Designing a nanobody against a ribosomal protein L7/L12 C-terminal domain-containing protein

The surface this nanobody covers is made mostly of beta strands and their adjoining loops, where exposed isoleucines lie among glutamates, asparagines, a lysine and an arginine. It belongs to a ribosomal protein L7/L12 C-terminal domain-containing protein from Bacteroidota. All structures here are computed models, and every effect on binding is predicted from them rather than measured.

Target sequence: MVKIIFESWDVGMRKIPFMKLLNEKAGVSLQEAKNLKDRLVDNNEIIEVEIDDEILAKEILEEAQKLKVNGRLESQ

Starting nanobody: QVQLQESGGGLVQAGGSLRLSCAVSGILVEDSILYWYRQAPGKQRELVAIINNFGGTRYADSAKGRFTISRDNTKNTVYLQMDNLKPEDTAVYYCNAKHNGVEYWGQGTQVTVSS

Here is the predicted structure of the unmutated complex.
Amino acid sequence: MVKIIFESWDVGMRKIPFMKLLNEKAGVSLQEAKNLKDRLVDNNEIIEVEIDDEILAKEILEEAQKLKVNGRLESQ
Amino acid sequence: QVQLQESGGGLVQAGGSLRLSCAVSGILVEDSILYWYRQAPGKQRELVAIINNFGGTRYADSAKGRFTISRDNTKNTVYLQMDNLKPEDTAVYYCNAKHNGVEYWGQGTQVTVSS
């Protein structure tokens, strides 16, 4: 079980691709992916998702970083 | 050259308080994501708190309700206010910054909480 912490975003962030990444790889519904994206972008909140597979979590984080989303992994 | 310098550590009785400071040079804290980590002897380094460039915060479960991360953009400094300290909080506390995808670490400050 790994937490991906999405800390903030940089100028040029690709919002729709980030929502699709969460929906398609992190296994959250599209509505929850939109909710998470809105919290991160509109409310400046730090958000997180839990992923069982560490390899998948690293892949998701790397893809998010290419979309200009800042993040890191936290093991628990 | 980027430097992070922690201070404010020391010995304190259980139930006491300390305020750690991280003085930053070479980058602006207002353009950075700042973290406090800690590492107790024989344990892995663990995340304690985050403050992002927009002022949003996140705390580890062990810190919630007792610790507060903050920053002062005019002094280019990040703080960790630690209240109701417990012996389990004994560790070296590290300041960490991420700026433009690059991470920087301080040297750490020792916090020792006696029972």

Numbering runs sequentially along each chain and follows no antibody scheme. Residues belong to the binder unless labelled as the target's. At the start, CDR2 covers target Ile5 and Ile46, while CDR1 and CDR3 gather around target Glu7 and Arg72. Each variant is made from the running best, initially this starting design, and compared with it.

We begin with arginine in place of Ile33, tyrosine in place of Asn52 and aspartate in place of Asn53. Ile33 rests against target Glu7 and Asn70, Asn52 hydrogen-bonds to the backbone of target Glu7 and Asn44, and Asn53 bonds to target Ser8. This variant's predicted binding is far weaker than that of the running best. No reliable bound arrangement emerges. A bulky tyrosine may be unable to reproduce asparagine's backbone bonds, but any of the substitutions could be responsible.

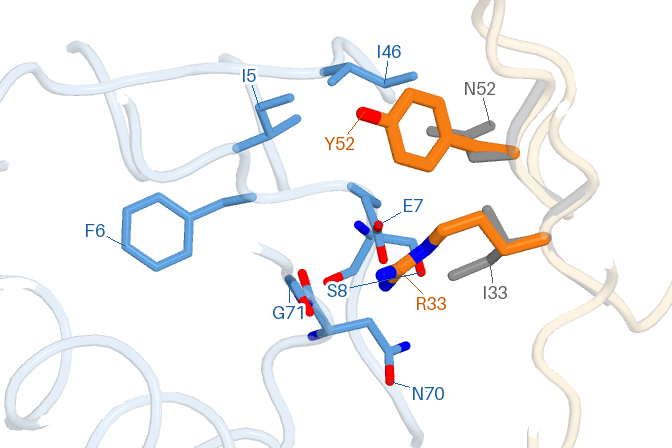
Tyrosine in place of Asn52 and arginine in place of Ile33, laid onto the earlier pose near target Glu7, Ile46 and Asn70, with old side chains gray, new ones orange and target residues blue. In every panel, a dashed line is a polar contact in that particular model; the discussion ignores those that don't recur across predictions.

Next comes glycine in place of Asn100, a CDR3 residue with no lasting contact with the target. Predicted binding after this substitution is about the same, and the running best stays. Glycine makes no stable contact either, which suggests that the asparagine side chain contributes little.

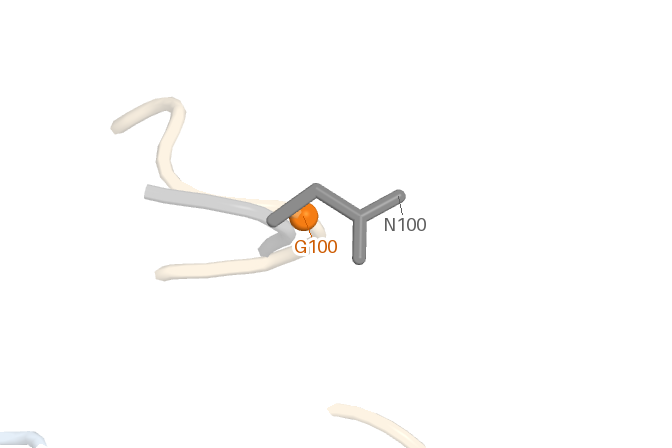
Glycine in place of Asn100, with no target residue near enough to draw.

Also in CDR3, consider glycine in place of Glu103, which forms a salt bridge with target Arg72. Modelled engagement of the target falls sharply. The variant cannot be placed on the target with confidence. Losing the charge pair is the likely cause, although glycine may also loosen the loop.

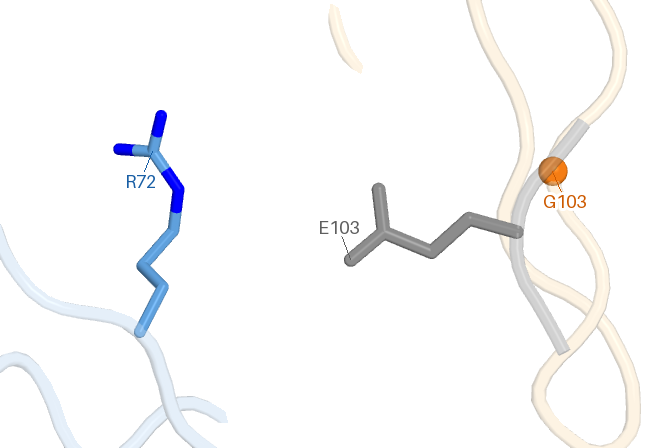
Glycine in place of Glu103, beside target Arg72.

Now take tyrosine in place of Arg58, aspartate in place of His99 and aspartate in place of Glu103. Arg58, in CDR2, lies over target Ile5 and Ile46 and pairs with target Glu48 and Glu74, but sits near the like charge of target Lys3. His99 has no steady partner, and Glu103 pairs with target Arg72. Modelled in complex with the target, this variant is a stronger binder, and all three substitutions pass into the running best.

Tyr58 still covers both target isoleucines, leans on target Glu48 and hydrogen-bonds to both target glutamates. Asp103 keeps the salt bridge, and Asp99 has no steady contact. Framework Asp61 gains a salt bridge with target Lys3, while Asn53 and Phe54 lose contacts with target Ser8. Tyrosine plausibly preserves the packing while relieving charge repulsion, though its share of the gain is not isolated.

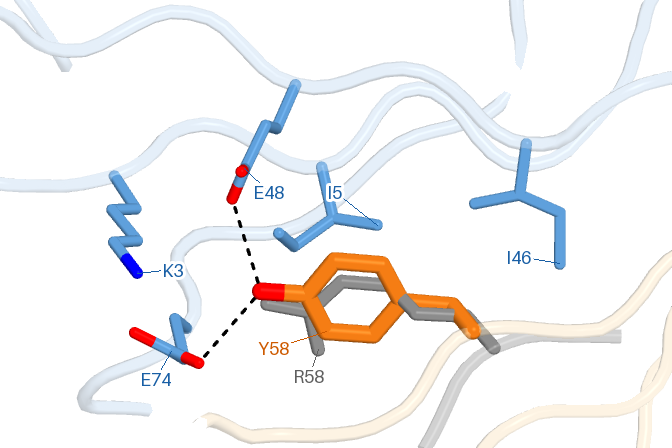
Tyrosine in place of Arg58, among target Lys3, Ile5, Ile46, Glu48 and Glu74.

The next variant has glycine in place of Asn53, arginine in place of Gly56 and tyrosine in place of Asp103. Asn53 now only grazes target Ser8, Gly56 brushes target Asn44 and Ile46, and Asp103 pairs with target Arg72. Adding these substitutions is expected to weaken binding. Gly53 has no steady contact, while Arg56 bonds to the backbone of target Asn43 and lies against target Asn44 and Glu45. Tyr103 rests on target Arg72 without a salt bridge. That lost charge pair may outweigh the new contacts, in keeping with the result for glycine at 103.

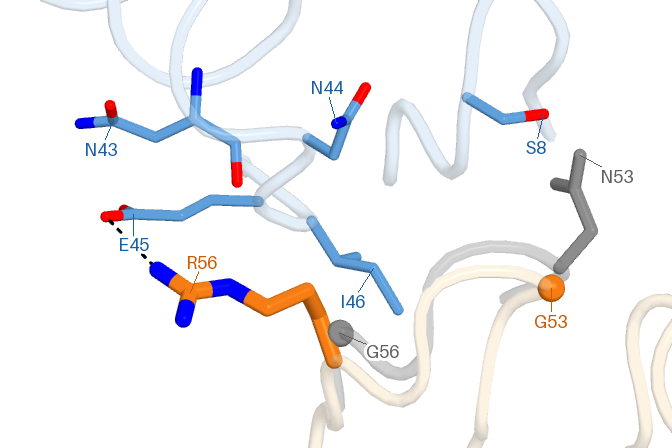
Arginine in place of Gly56 and glycine in place of Asn53, near target Ser8, Asn43, Asn44 and Glu45.

Consider proline in place of Tyr58, whose ring covers target Ile5 and Ile46 and whose hydrogen bonds reach target Glu48 and Glu74. Computed binding for this variant is much weaker than for the running best. The model finds no dependable complex. Proline has neither the reach nor the hydroxyl of tyrosine, and it may also distort the local backbone.

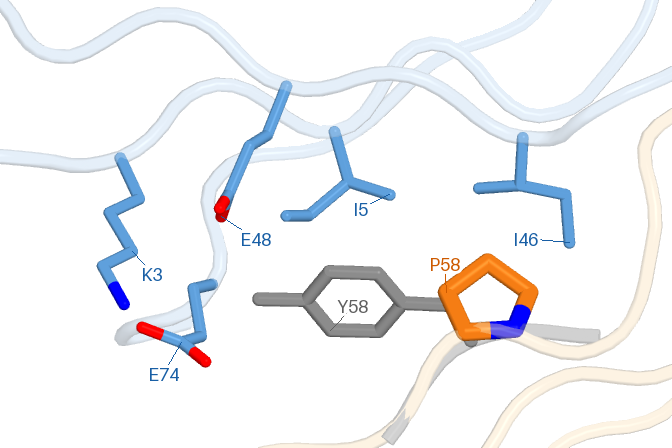
Proline in place of Tyr58, laid onto the earlier pose by target Ile5, Ile46, Glu48 and Glu74.

We return to CDR3 with glutamate in place of Asn100, which has no regular partner on the target. Binding after this substitution is predicted to be reduced. Glu100 finds no partner either, and Phe54 regains contact with target Ser8, so the contacts do not explain the loss. Extra negative charge beside Asp99, facing a glutamate-rich surface, is one possible cause.

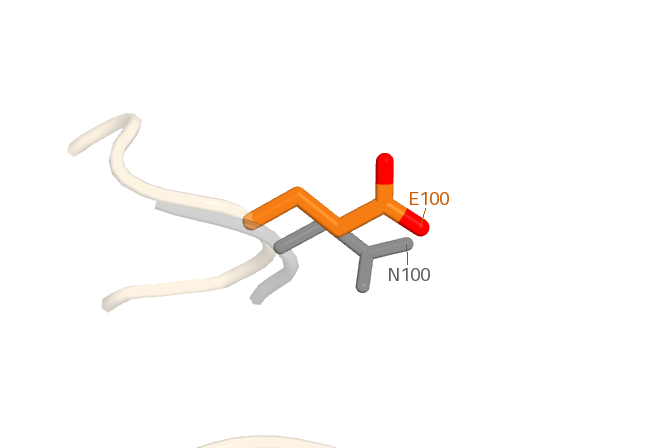
Glutamate in place of Asn100, with no target residue within drawing distance.

Another variant combines phenylalanine in place of Tyr35, alanine in place of Ile50 and arginine in place of Asn96. Tyr35 touches and hydrogen-bonds to target Glu7 and Arg72, Ile50 sits against target Ile5 and Ile46, and Asn96 bonds to target Arg72. Predicted engagement of the target drops steeply. There is no trustworthy pose to inspect. The missing hydroxyl, the smaller hydrophobic side chain and a positive charge beside target Arg72 could each contribute.

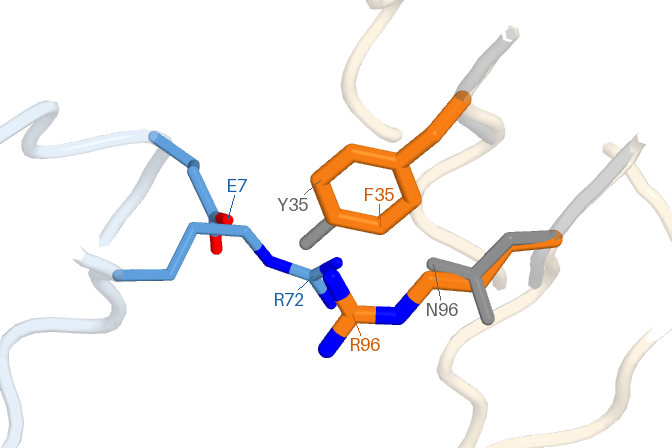
Phenylalanine in place of Tyr35 and arginine in place of Asn96, laid onto the earlier pose by target Glu7 and Arg72.

Now put tyrosine in place of Lys98, a CDR3 residue that forms a salt bridge with target Glu7 but lies near the positive charge of target Arg72. In the modelled complex, this variant is a weaker binder. Tyr98 only skims target Asn70 and Arg72. The salt bridge appears to be worth more than any relief from repulsion.

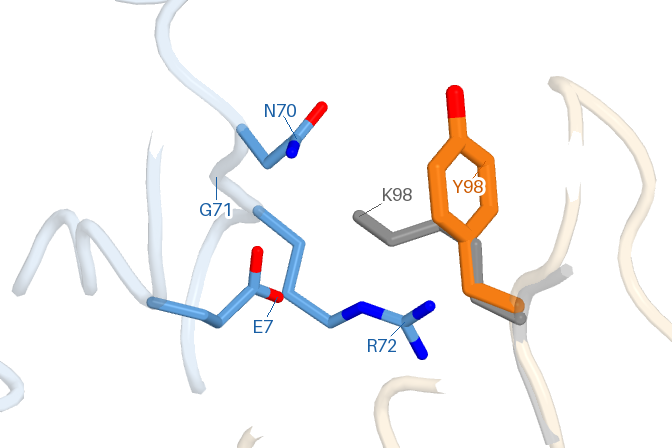
Tyrosine in place of Lys98, near target Glu7, Asn70, Gly71 and Arg72.

In CDR1 we try leucine in place of Tyr35, which offers both packing and hydrogen bonds to target Glu7 and Arg72. This substitution is expected to make binding weaker. Leu35 touches only target Arg72. Asn96 also loses its bond to that arginine, and Tyr58 its packing against target Glu48. Tyrosine probably supports a polar network that a hydrocarbon side chain cannot join.

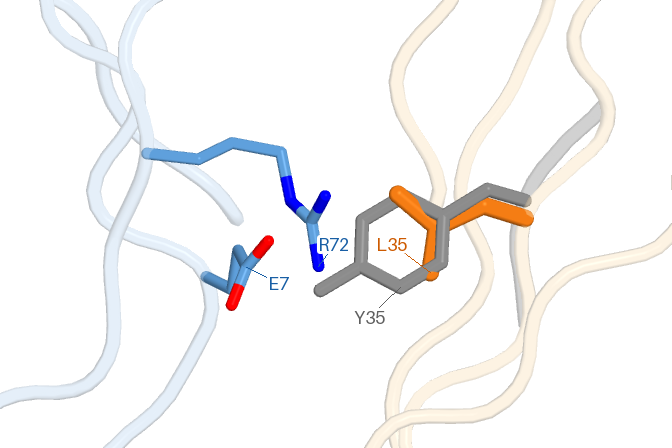
Leucine in place of Tyr35, beside target Glu7 and Arg72.

In CDR2, take methionine in place of Ile50, which nestles against target Ile5 and Ile46. The methionine variant's predicted binding is far below that of the running best. Met50 keeps those contacts and reaches target Glu7, and framework Tyr37 gains contact with target Glu74. However, Tyr58 loses its bond to target Glu74, Asp61 its bridge to target Lys3, and Ile33 its contact with target Asn70. The longer, more flexible side chain may shift how the whole binder sits.

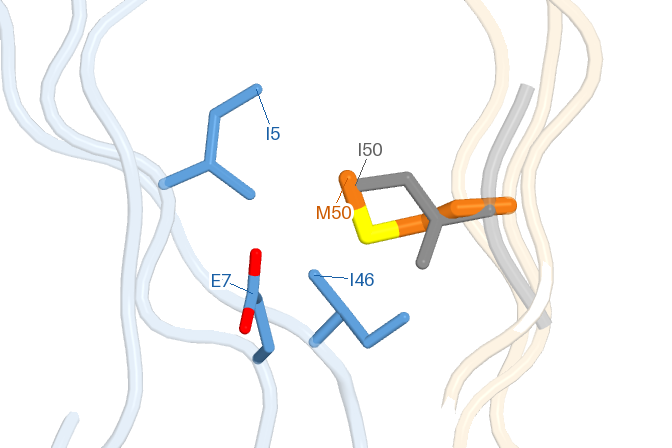
Methionine in place of Ile50, against target Ile5, Glu7 and Ile46.

Next are aspartate in place of Ile50, tyrosine in place of Phe54 and histidine in place of Thr57. Ile50 meets the target's isoleucine pair, Phe54 rests on target Asn44, and Thr57 lightly touches target Ile46. Computed binding after these substitutions is greatly reduced. No convincing complex results. Burying a carboxylate against hydrophobic side chains is usually costly, so Asp50 is a reasonable suspect, though its effect cannot be separated from the others.

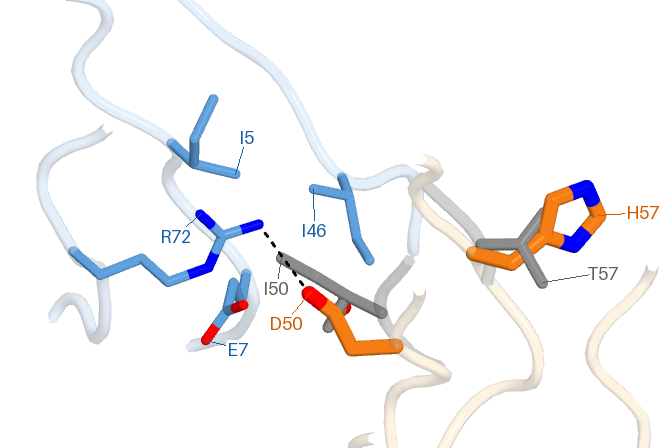
Aspartate in place of Ile50 and histidine in place of Thr57, near target Ile5, Glu7, Ile46 and Arg72.

Consider aspartate in place of Asn100, a change of charge with little change of shape at a position lacking steady target contact. Engagement of the target wanes in the prediction. Asp100 makes no lasting contact, and the bridge from Asp61 to target Lys3 disappears. Since glycine is tolerated here and both acids are disfavored, charge is the likelier cause, although no direct contact shows how.

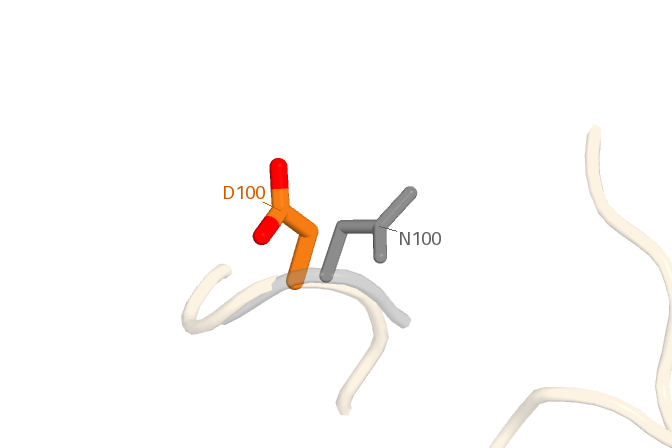
Aspartate in place of Asn100, with no target residue close enough to show.

Now combine alanine in place of Asn52, methionine in place of Phe54 and alanine in place of Tyr58. Asn52 bonds to the target backbone, Phe54 touches target Asn44, and Tyr58 spans target Ile5, Ile46, Glu48 and Glu74. Modelled with the target, this variant is a much weaker binder. Its placement is too uncertain to assign contacts. The alanines probably strip CDR2 of both hydrogen bonds and packing, but the individual costs are unknown.

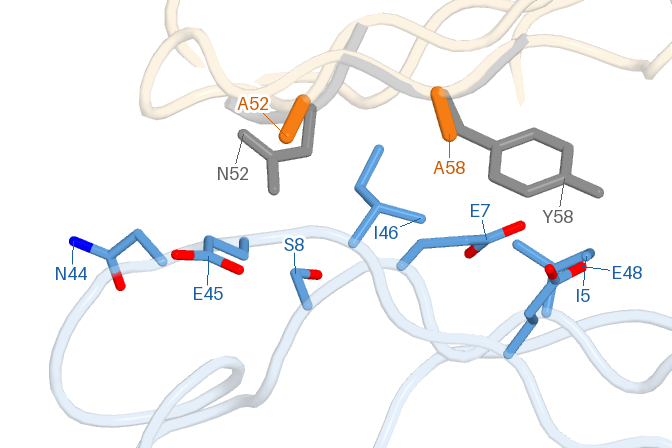
Alanine in place of both Tyr58 and Asn52, laid onto the earlier pose by target Ile5, Glu7, Asn44, Ile46 and Glu48.

We turn to asparagine in place of Gly56, which makes only glancing contact with target Asn44 and Ile46. Adding this substitution is expected to tighten binding, and the variant becomes the running best. Asn56 hydrogen-bonds to the backbone of target Asn43 and Asn44 and rests against the latter. Ile50 also gains contact with target Glu7, and Phe54 with target Ser8. The short amide seems to reach backbone groups that glycine leaves unused, without disturbing its neighbors' contacts.

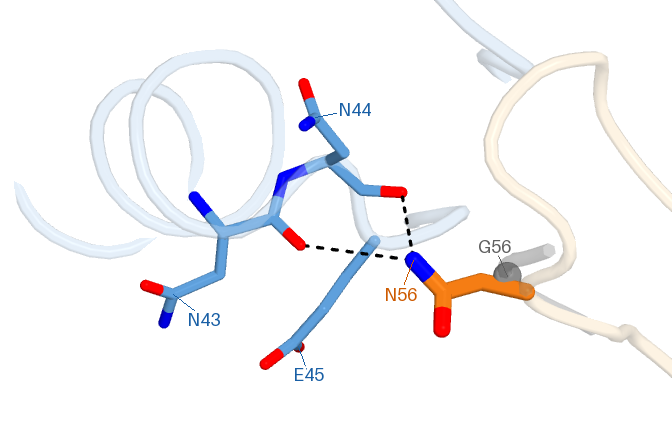
Asparagine in place of Gly56, beside target Asn43, Asn44 and Glu45.

Then comes tryptophan in place of Tyr35, the ring that touches and hydrogen-bonds to target Glu7 and Arg72. Predicted binding for this variant is far weaker than for the running best. Trp35 lies against both residues but bonds to neither, and Ile33, Ile50 and Phe54 each lose some packing. Together with the leucine result, this suggests that the site needs tyrosine's hydroxyl on a ring of tyrosine's size.

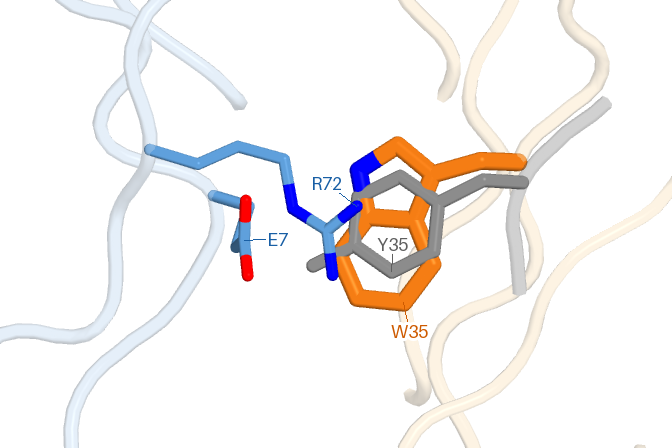
Tryptophan in place of Tyr35, beside target Glu7 and Arg72.

The best design overall carries asparagine in place of Gly56, tyrosine in place of Arg58, and aspartate in place of both His99 and Glu103. It is predicted to bind better than the start, and its interface is modelled with confidence.

Final sequence: QVQLQESGGGLVQAGGSLRLSCAVSGILVEDSILYWYRQAPGKQRELVAIINNFGNTYYADSAKGRFTISRDNTKNTVYLQMDNLKPEDTAVYYCNAKDNGVDYWGQGTQVTVSS

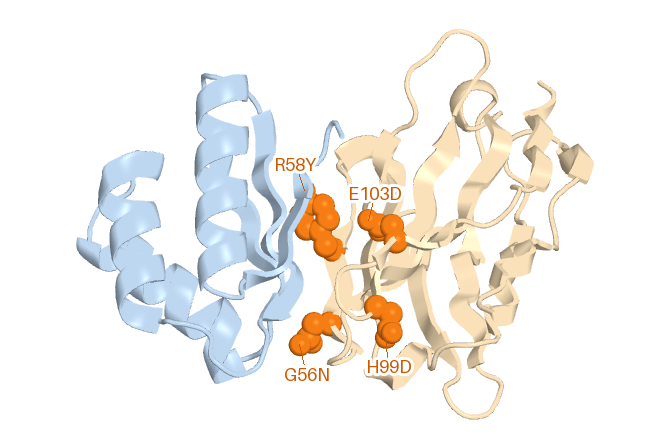
The whole final complex, with the target pale blue, the binder pale orange and the side chains that differ from the start as orange spheres.

For this target, the predictions favor a snug hydrophobic contact surrounded by well-matched polar groups. Over target Ile5 and Ile46, they favor isoleucine at 50 and tyrosine at 58, which also bonds to target Glu48 and Glu74, while Asp61 pairs with target Lys3. Around target Glu7 and Arg72, they favor tyrosine at 35, lysine at 98 and an acidic side chain at 103, with Tyr37 and Asn96 adding hydrogen bonds. Along the backbone near target Asn44, they favor asparagine at 56 and probably at 52, which is changed only in combinations.

The predictions argue against removing the charges at 98 and 103, putting leucine or tryptophan at 35, lengthening the side chain at 50, introducing proline at 58, or adding an acid at 100. The additions they favor supply new polar contacts while preserving the packing over the target's isoleucines and the salt bridges to target Glu7 and Arg72.